# Reshaping a nanobody against an alpha/beta hydrolase

The starting design is a 124-residue nanobody that lays its CDR3 loop along a strand of the target, an alpha/beta hydrolase from Pseudoroseomonas cervicalis. All structures here are computed rather than measured, and each change in binding is a model's prediction.

Target: MADYVAQARTALMQAGGPVVAIGHSLGALVAQRLLLEPRLRAAALLAPVPPEGLWLSSTRLALTDPALWAEAARMDAPPGSTPPELAPALFGAGMPVPLARDYAARLGGESRTALLEAQLPQPVPYGWLHGRPVLVLGAGEDRLIPEDAVRRCALWHGRHAEFLPGHGHLMMLEPGWPALADRLIAWLQALPG

Starting nanobody: QVQLQQSGGGLVQAGGSLRLSCAASGRTFSNADSGWFRQAPGKEREFVGGIYWTGGPTTYADSVRGRFTISRDDAKATVYLQMNSLKPEDTAVYYCATAKYYSKLSFGLYLLIWGQGTQVTVSS

Co-folded model of the target and the binder:
């Protein structure tokens, strides 16, 4: 996590003006850790890893779907390591299985250290401290980041969680992606200033 | 340091045309997706349209579809907004925006920056 945040901070500091971050999953956790940066104006958090980390959610997943838990725990493995039969679990019910398998084959190669650190609480500023606009948008069929984790993330930032029905964890890759795009555009349009 | 330098605005009569330019300085955002927003006095900011850095599909708001065209000149690291058949309701400050996909994460992070704004005024 620290290396990802440091690299993202460098890109943020190289910007010539205010930045809006749009982060998904681990990228949303990186965005949250940058909310005190002067150049970060606002953040949209899509299926976010919450500030308390994933240890509660991972424990629940291990008890309810051990096969999916085991694959989520191997996200440091090389791309193409995910069994094809588990690829549909990363997506909503409307995702064609062949397309789900193709995208899942490209997943992997995450830092093992970052994945382990994401289980634990992260140094994320509370909403009352950073004061920045934050959108928290979950996926209604997300099996990796459960609804309660998304709601706790929103509460941390003083916001209400919103959910896209019919979408899984990789919501941006699903045929329903226009609904995600429409919500992001509406949020960007409503930002003050 | 990366900046978006905008140019090309001004005053034009209804039915006329303008071309706005948005040039990226620095290397970090030269290969980034680009888009345009506008804000009229007393109104909310409005998305106008966007283009992928690779020259993929463009998107447009319904209010400008068929009249506005977004294009890219990779040699100049510049994105253009061609505005035709301009109407008085197109009067606004136009902002270019660029979004860098942070490719070092398997799960994405986009960093979106804005240009300084360019006034477009369409007279009756």

Numbering runs sequentially along each chain, without an antibody scheme. Binder Gly108, Tyr110 and Leu112 form backbone hydrogen bonds with target His24, Ile22 and Val20, much like an extra strand in a sheet. Framework Phe37 and Phe47 rest on the target helix bearing Ile185, Leu188 and Gln189.

Each step makes replacements in the incumbent, the best binder so far, and is compared with it.

## p.Phe107Met

Binder Phe107, in CDR3, lies against target His24, Ser25, Met75, Glu110 and Leu170. Would you expect methionine here to help the binder engage?

No, predicted engagement seems unaffected, and the incumbent stays. Methionine settles on target Tyr4, Leu26 and Gly27, perhaps trading one set of contacts for a comparable one.

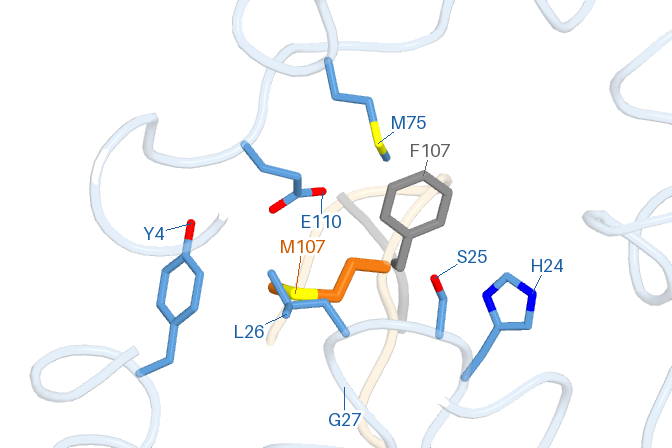
p.Phe107Met near target Tyr4, His24, Leu26 and Glu110, with the old side chain gray, the new one orange and target residues blue. Throughout, dashed lines are the polar contacts of just the one model drawn; some don't hold up in repeat predictions, and the text doesn't count them.

## p.Tyr52Arg

Binder Tyr52, in CDR2, has no lasting contact with the target. Plainly, does arginine help or harm?

It helps predicted binding and is carried forward. Arginine finds no stable partner either, so the contacts leave the gain unexplained.

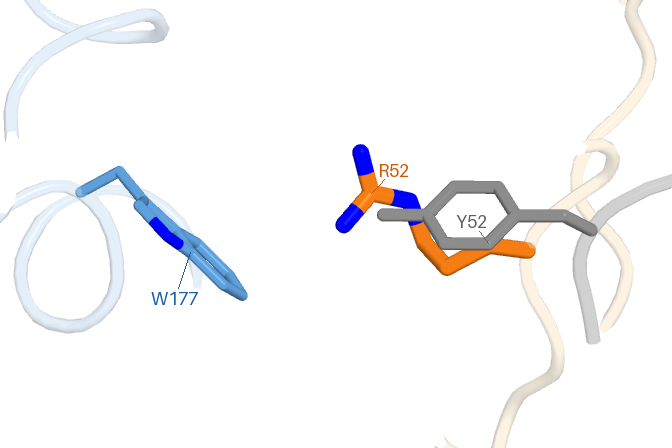
p.Tyr52Arg with target Trp177.

## p.Pro57Arg

Binder Pro57, also in CDR2, makes no consistent contact. Will the target be bound less tightly with arginine here?

No, about equally tightly in the prediction, so proline stays. The arginine also lacks a regular partner, which may be why little changes.

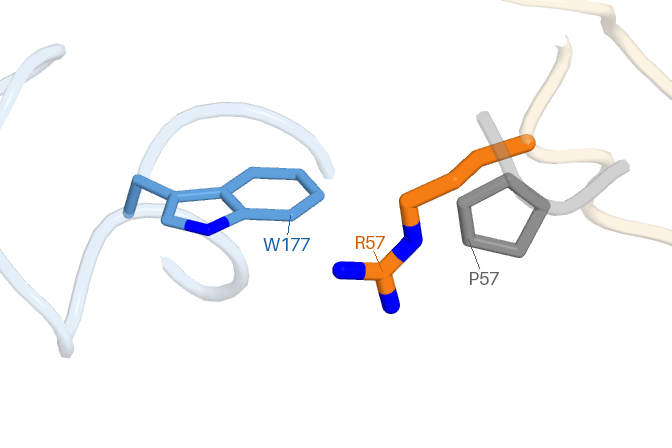
p.Pro57Arg with target Trp177.

## p.Gly55Asp, p.Tyr102Val and p.Tyr110Gln

Binder Gly55 in CDR2 has no steady partner. In CDR3, Tyr102 touches target Ala11, and Tyr110 pairs its backbone with target Ile22. If we replace all three, do we lose affinity?

No, predicted affinity rises, and all three are kept. Asp55 stays unengaged, while Val102 and Gln110 preserve the old contacts. Binder Leu109 and Leu111 gain packing on target Val30 and Leu12, respectively. Shedding two rings may let the loop settle, but no single replacement can take the credit.

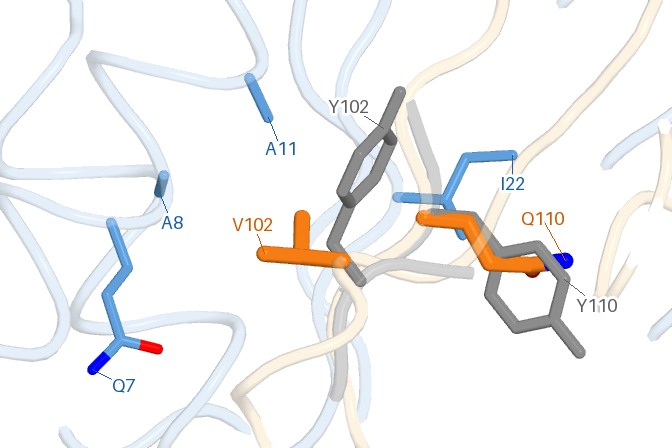
p.Tyr110Gln and p.Tyr102Val with target Gln7, Ala8, Ala11 and Ile22.

## p.Phe107Leu and p.Leu111Phe

Binder Phe107 now only grazes target His24 and Glu110, while Leu111 nestles among target Ala11, Leu12, Val19 and Ala21. What is your verdict on swapping their side chains: help, hindrance or neither?

Neither, really, by prediction, and the incumbent stands. Phe111 adds target Ala8, but binder Arg45 leaves target Gln189 and binder Ser106 loses its hydrogen bond to target Glu110. Both replacements remain hydrophobic, which probably makes them tolerable.

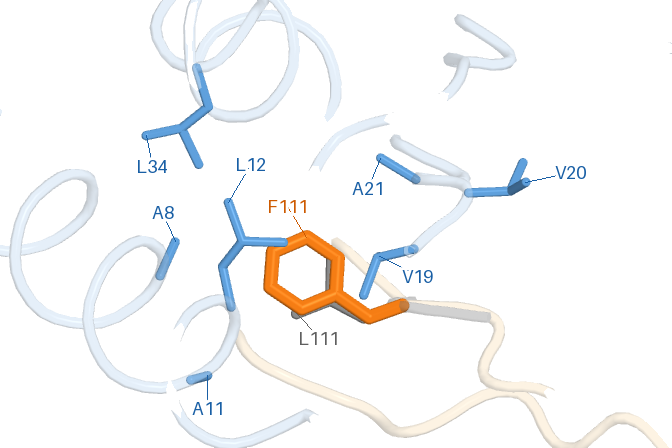
p.Leu111Phe among target Ala8, Ala11, Leu12, Val19 and Ala21.

## p.Leu112Thr

Binder Leu112 bonds to the backbone of target Val20 and presses its side chain against Val20 and Leu188. Which binds more strongly, the threonine variant or the incumbent?

The incumbent, by a large predicted margin. Threonine keeps the backbone pairing and adds a hydrogen bond to target Val20's backbone, but loses both packing contacts. A short, polar side chain apparently cannot cover this greasy patch, and the extra bond does not compensate.

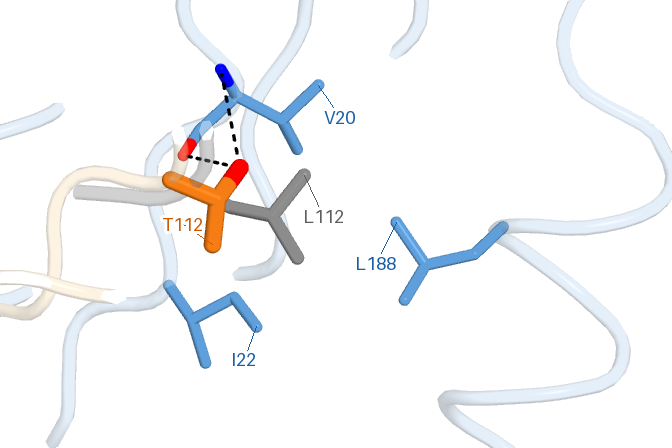
p.Leu112Thr with target Val20, Ile22 and Leu188.

## p.Phe107Arg, p.Gly108Arg and p.Leu109Trp

Binder Phe107 brushes target His24 and Glu110, Gly108 pairs with His24's backbone, and Leu109 rests on target Val30. Would you expect two arginines and a tryptophan to improve engagement?

No, they are predicted to hinder it severely and are dropped. The model cannot place this variant reliably. So much bulk and charge may disrupt the strand pairing, though the individual effects are unknown.

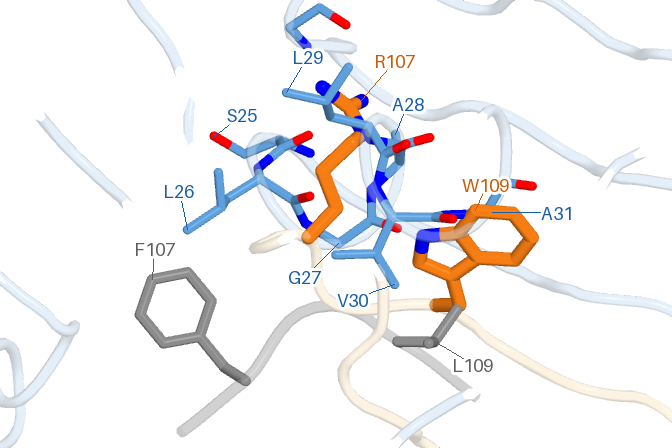
p.Phe107Arg and p.Leu109Trp laid onto the earlier design's pose, near target Ser25, Leu26, Gly27 and Val30.

## p.Val102Phe and p.Leu112Phe

Binder Val102 touches target Ala11, and Leu112 covers target Val20 and Leu188. Do two phenylalanines help or harm?

They harm predicted binding, so neither stays. Phe102 adds target Ala8, Phe112 exchanges target Leu188 for Ile22, and binder Leu111 loses target Leu12. Either rigid ring could be nudging the loop out of place.

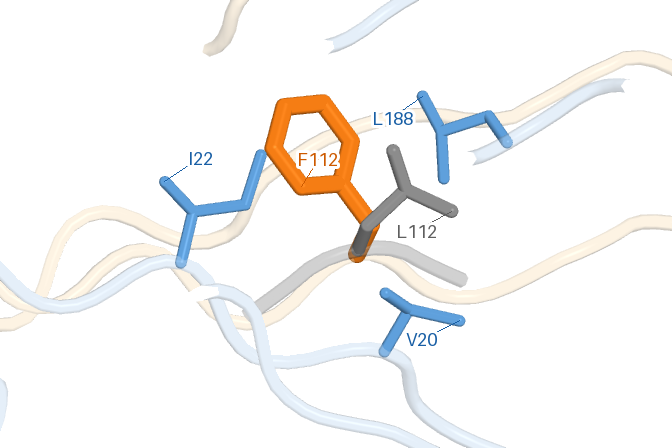
p.Leu112Phe with target Val20, Ile22 and Leu188.

## p.Gly108Lys and p.Ile113Leu

Binder Gly108 pairs with target His24, while Ile113, at the end of CDR3, skims target Ala15, Pro18 and Val19. Will lysine and leucine loosen the hold?

Yes, the modelled hold is weaker, and the incumbent remains. Lys108 keeps the backbone bond and forms a salt bridge with target Glu110, while Leu113 leans on target Ala15. Losing glycine's flexibility may cost more than the charge pair repays, but leucine could also be responsible.

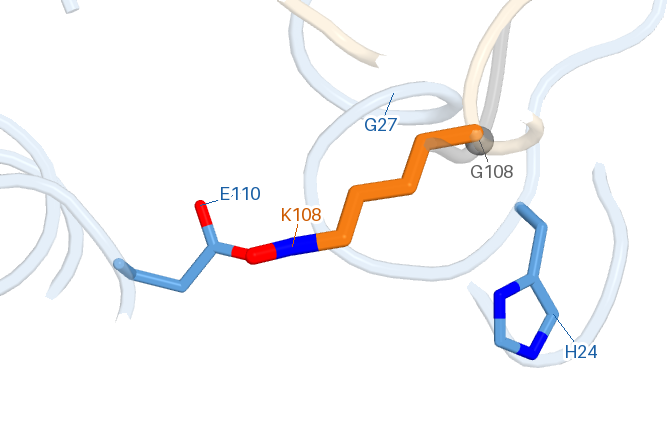
p.Gly108Lys with target His24, Gly27 and Glu110.

## p.Val102Tyr and p.Leu111Phe

Binder Val102 sits on target Ala11, a residue that also lines the pocket around binder Leu111. If both become aromatic, do we lose affinity?

Yes, predicted affinity falls, and the pair is set aside. Both rings reach target Ala8, and Tyr102 also hydrogen-bonds to its backbone and touches target Gln7. Since Phe111 was tolerated earlier, the tyrosine or crowding between the rings is the likelier cause.

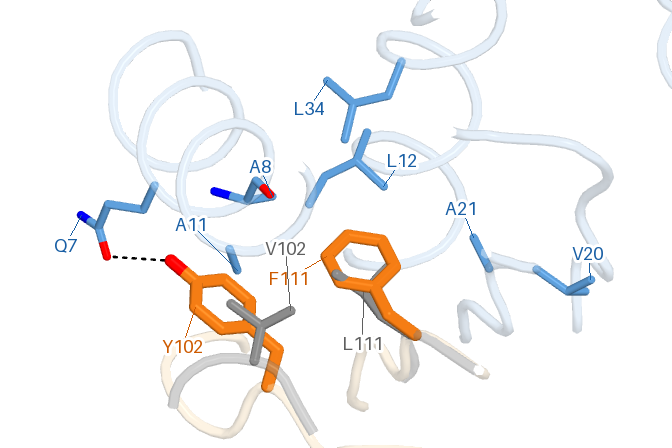
p.Leu111Phe and p.Val102Tyr with target Gln7, Ala8, Ala11 and Leu12.

## p.Ser106Thr, p.Phe107Trp and p.Leu111Lys

Binder Ser106 hydrogen-bonds to target Glu110, Phe107 lightly meets target His24 and Glu110, and Leu111 fills its nonpolar pocket. Is this trio a help, a hindrance or neither?

A major hindrance in the prediction, so it is discarded. No trustworthy arrangement of the complex emerges. Burying lysine's charge is a plausible cause, although the other replacements may contribute.

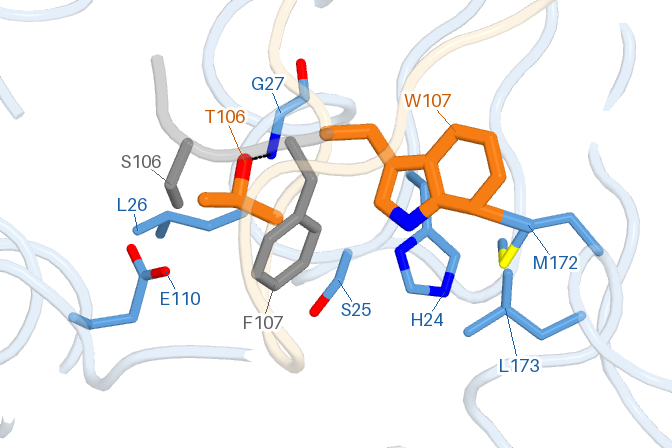
p.Phe107Trp and p.Ser106Thr near target His24, Ser25, Glu110 and Leu173.

## p.Gln110Phe

Binder Gln110 meets target Ile22 through its backbone. How does phenylalanine rank against the incumbent?

The incumbent is predicted to bind more strongly and stays. The backbone bond survives, and the small shifts elsewhere do not explain the loss. The result does fit the earlier gain when a tyrosine ring left this position along with other changes.

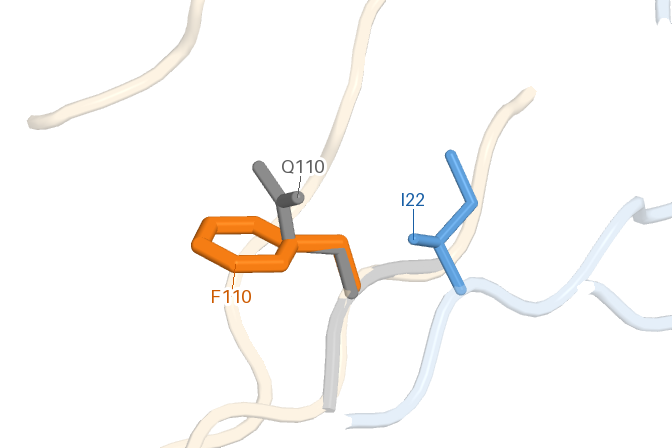
p.Gln110Phe with target Ile22.

## p.Thr54Ile and p.Pro57Arg

Neither Thr54 nor Pro57 in the binder's CDR2 holds a steady contact. Would you expect isoleucine and arginine together to aid engagement?

Yes, they should help, according to the model, and both join the incumbent. Arg57 lies against target Trp177, and Ile54 grazes target Tyr103 and Leu173. Binder Arg52 now hydrogen-bonds to target Met172's backbone, and binder Phe107 reaches target Leu107 and Leu173, though binder Arg45 and Ser106 each lose a contact.

Arginine's flat, charged tip suits an aromatic face. Yet Arg57 alone made no clear difference in an earlier design, so the gain may depend on Ile54 or on the replacements kept since.

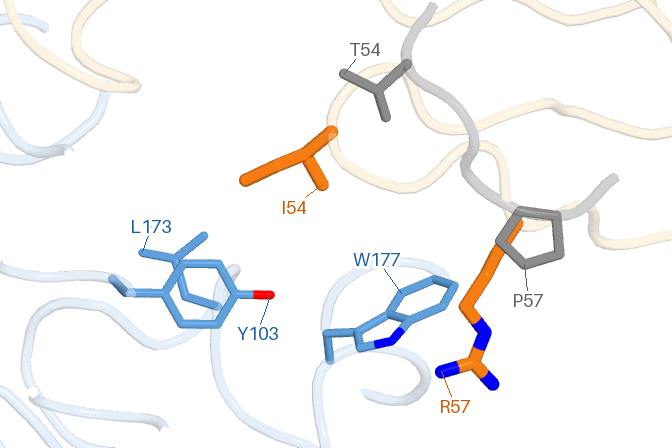
p.Pro57Arg and p.Thr54Ile with target Tyr103, Leu173 and Trp177.

## p.Ser103Ala, p.Leu105Phe and p.Leu112Ile

In CDR3, Ser103 just reaches target Gln7, Leu105 rests on target Tyr4, and Leu112 covers target Val20 and Leu188. Do these replacements help or harm?

They harm computed binding and are left behind. Phe105 adds target Gly27 and Glu110, and Ile112 adds target Ile22, while binder Phe107 loses target Leu107. The contacts offer no clear culprit, and touching more residues need not mean fitting better.

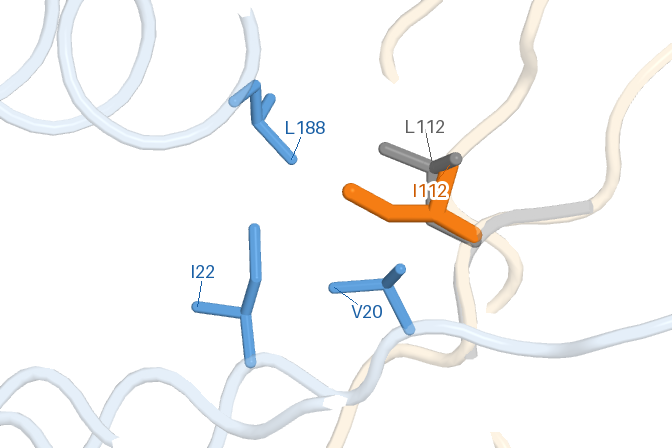
p.Leu112Ile with target Val20, Ile22 and Leu188.

## p.Ser106Ala

Binder Ser106 now hydrogen-bonds to the backbone of target Gly108. Will the target be held less tightly without that hydroxyl?

No, the predicted hold is about the same, and serine stays. Alanine only brushes target His24, Ser25 and Glu110, while binder Phe107 shifts toward target Leu26. The lost bond seems dispensable, perhaps because water can satisfy the same backbone group.

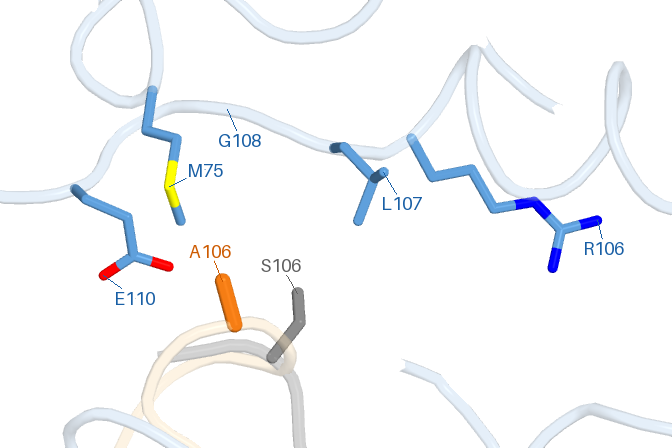
p.Ser106Ala near target Arg106, Leu107, Gly108 and Glu110.

## p.Ser34Asn, p.Ser103Arg and p.Leu112Met

Binder Ser34 in CDR1 has no regular partner, Ser103 skims target Gln7, and Leu112 packs against target Val20 and Leu188. If we replace all three, does affinity drop?

No, we gain predicted affinity, and all three are carried forward. Arg103 lies along target Tyr4 and Gln7 and hydrogen-bonds to Gln7, as does binder Val102's backbone. Met112 preserves leucine's contacts, and Asn34 stays unengaged. Arginine's longer reach is a tempting explanation, but it is not tested alone.

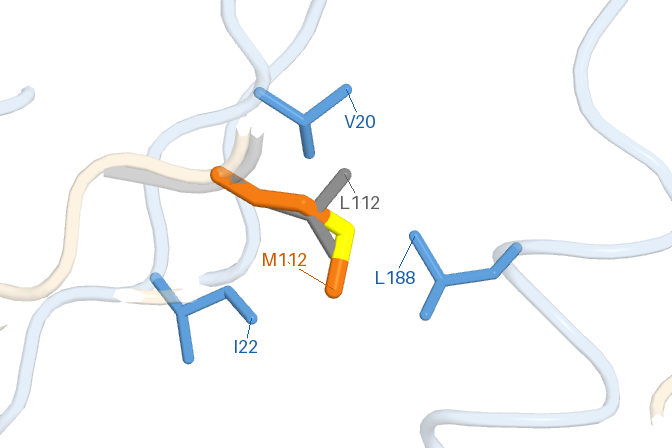
p.Leu112Met with target Val20, Ile22 and Leu188.

## p.Leu111Asp

Binder Leu111 sits among target Ala11, Leu12, Val19 and Ala21. What is your verdict on aspartate?

A severe hindrance to predicted binding, so leucine stays. The model finds no convincing pose. These nonpolar side chains offer a charge nothing to pair with, which probably explains this result and fits the earlier one involving lysine.

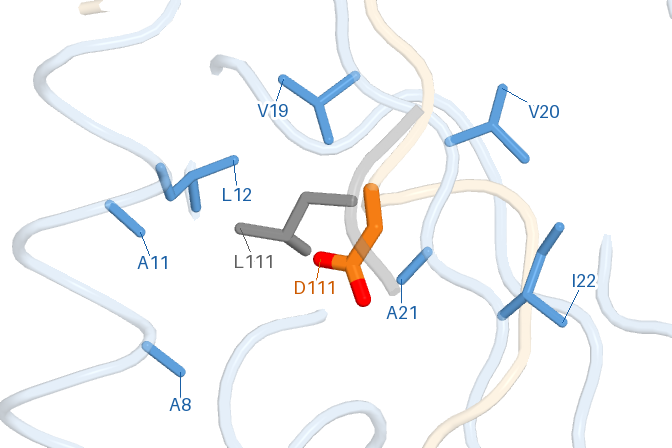
p.Leu111Asp laid onto the earlier design's pose, among target Ala11, Leu12, Val19 and Ala21.

## p.Leu105Asn, p.Ser106Asn and p.Leu109Ile

Binder Leu105 now shares a backbone bond with target Gly108, Ser106 grazes target Tyr4 and Glu110, and Leu109 rests on target Gly27 and Val30. Which binds more strongly, this variant or the incumbent?

Neither; they look equivalent in the prediction, and the incumbent stands. Asn105 keeps the backbone bond, Asn106 bonds to target Glu110, and Ile109 adds target Tyr4, Gly23 and Ala31. Binder Val102 loses its bond to target Gln7, so gains and losses may cancel.

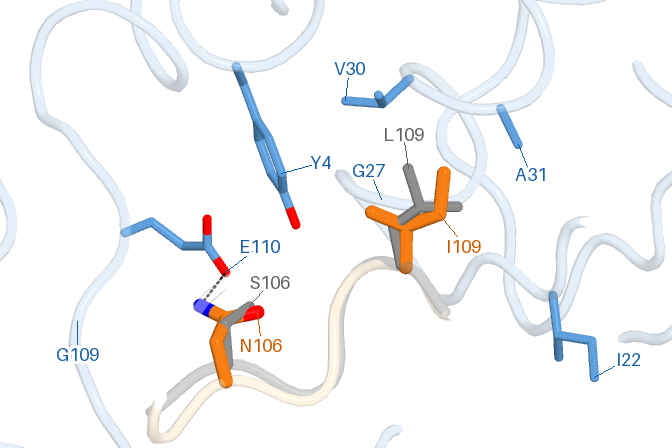
p.Leu109Ile and p.Ser106Asn with target Tyr4, Gly27, Val30, Ala31 and Glu110.

## What the predictions favor

The best design carries p.Ser34Asn, p.Tyr52Arg, p.Thr54Ile, p.Gly55Asp, p.Pro57Arg, p.Tyr102Val, p.Ser103Arg, p.Tyr110Gln and p.Leu112Met. It is predicted to bind far better than the start, with a confidently modelled interface.

Final nanobody: QVQLQQSGGGLVQAGGSLRLSCAASGRTFSNADNGWFRQAPGKEREFVGGIRWIDGRTTYADSVRGRFTISRDDAKATVYLQMNSLKPEDTAVYYCATAKYVRKLSFGLQLMIWGQGTQVTVSS

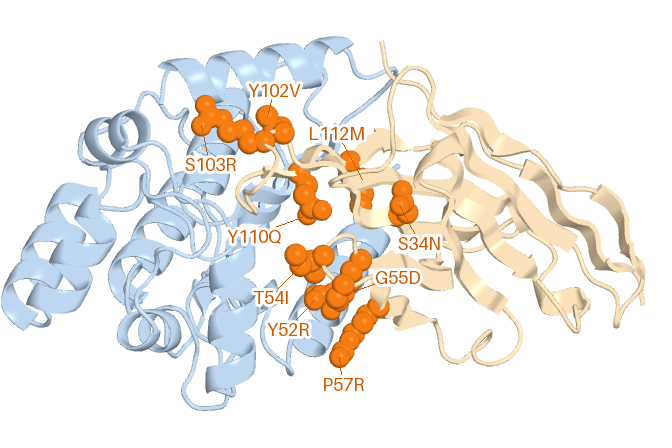
The whole final complex, target pale blue and binder pale orange, with side chains that differ from the start as orange spheres.

The predictions favor a CDR3 that pairs its backbone with target His24, Ile22 and Val20 through binder positions 108, 110 and 112. Glycine at 108 and glutamine at 110 serve well. Position 111 needs a hydrophobic side chain such as leucine, and 112 suits leucine or methionine spanning target Val20 and Leu188. Leucine or isoleucine at 109 covers target Val30.

Around this core, the favored binder keeps framework Phe37 and Phe47 on the helix bearing target Leu188. It places Val102 and Arg103 by target Gln7, Arg52 and Arg57 by target Trp177, and Ile54 by target Leu173, though most of these arrived in groups. Positions 105 to 107 tolerate modest changes.

The predictions argue against charge at 111, a small polar residue at 112 and phenylalanine at 110. With less certainty, they also discourage rings at 102 or 112 and long, charged side chains at 108.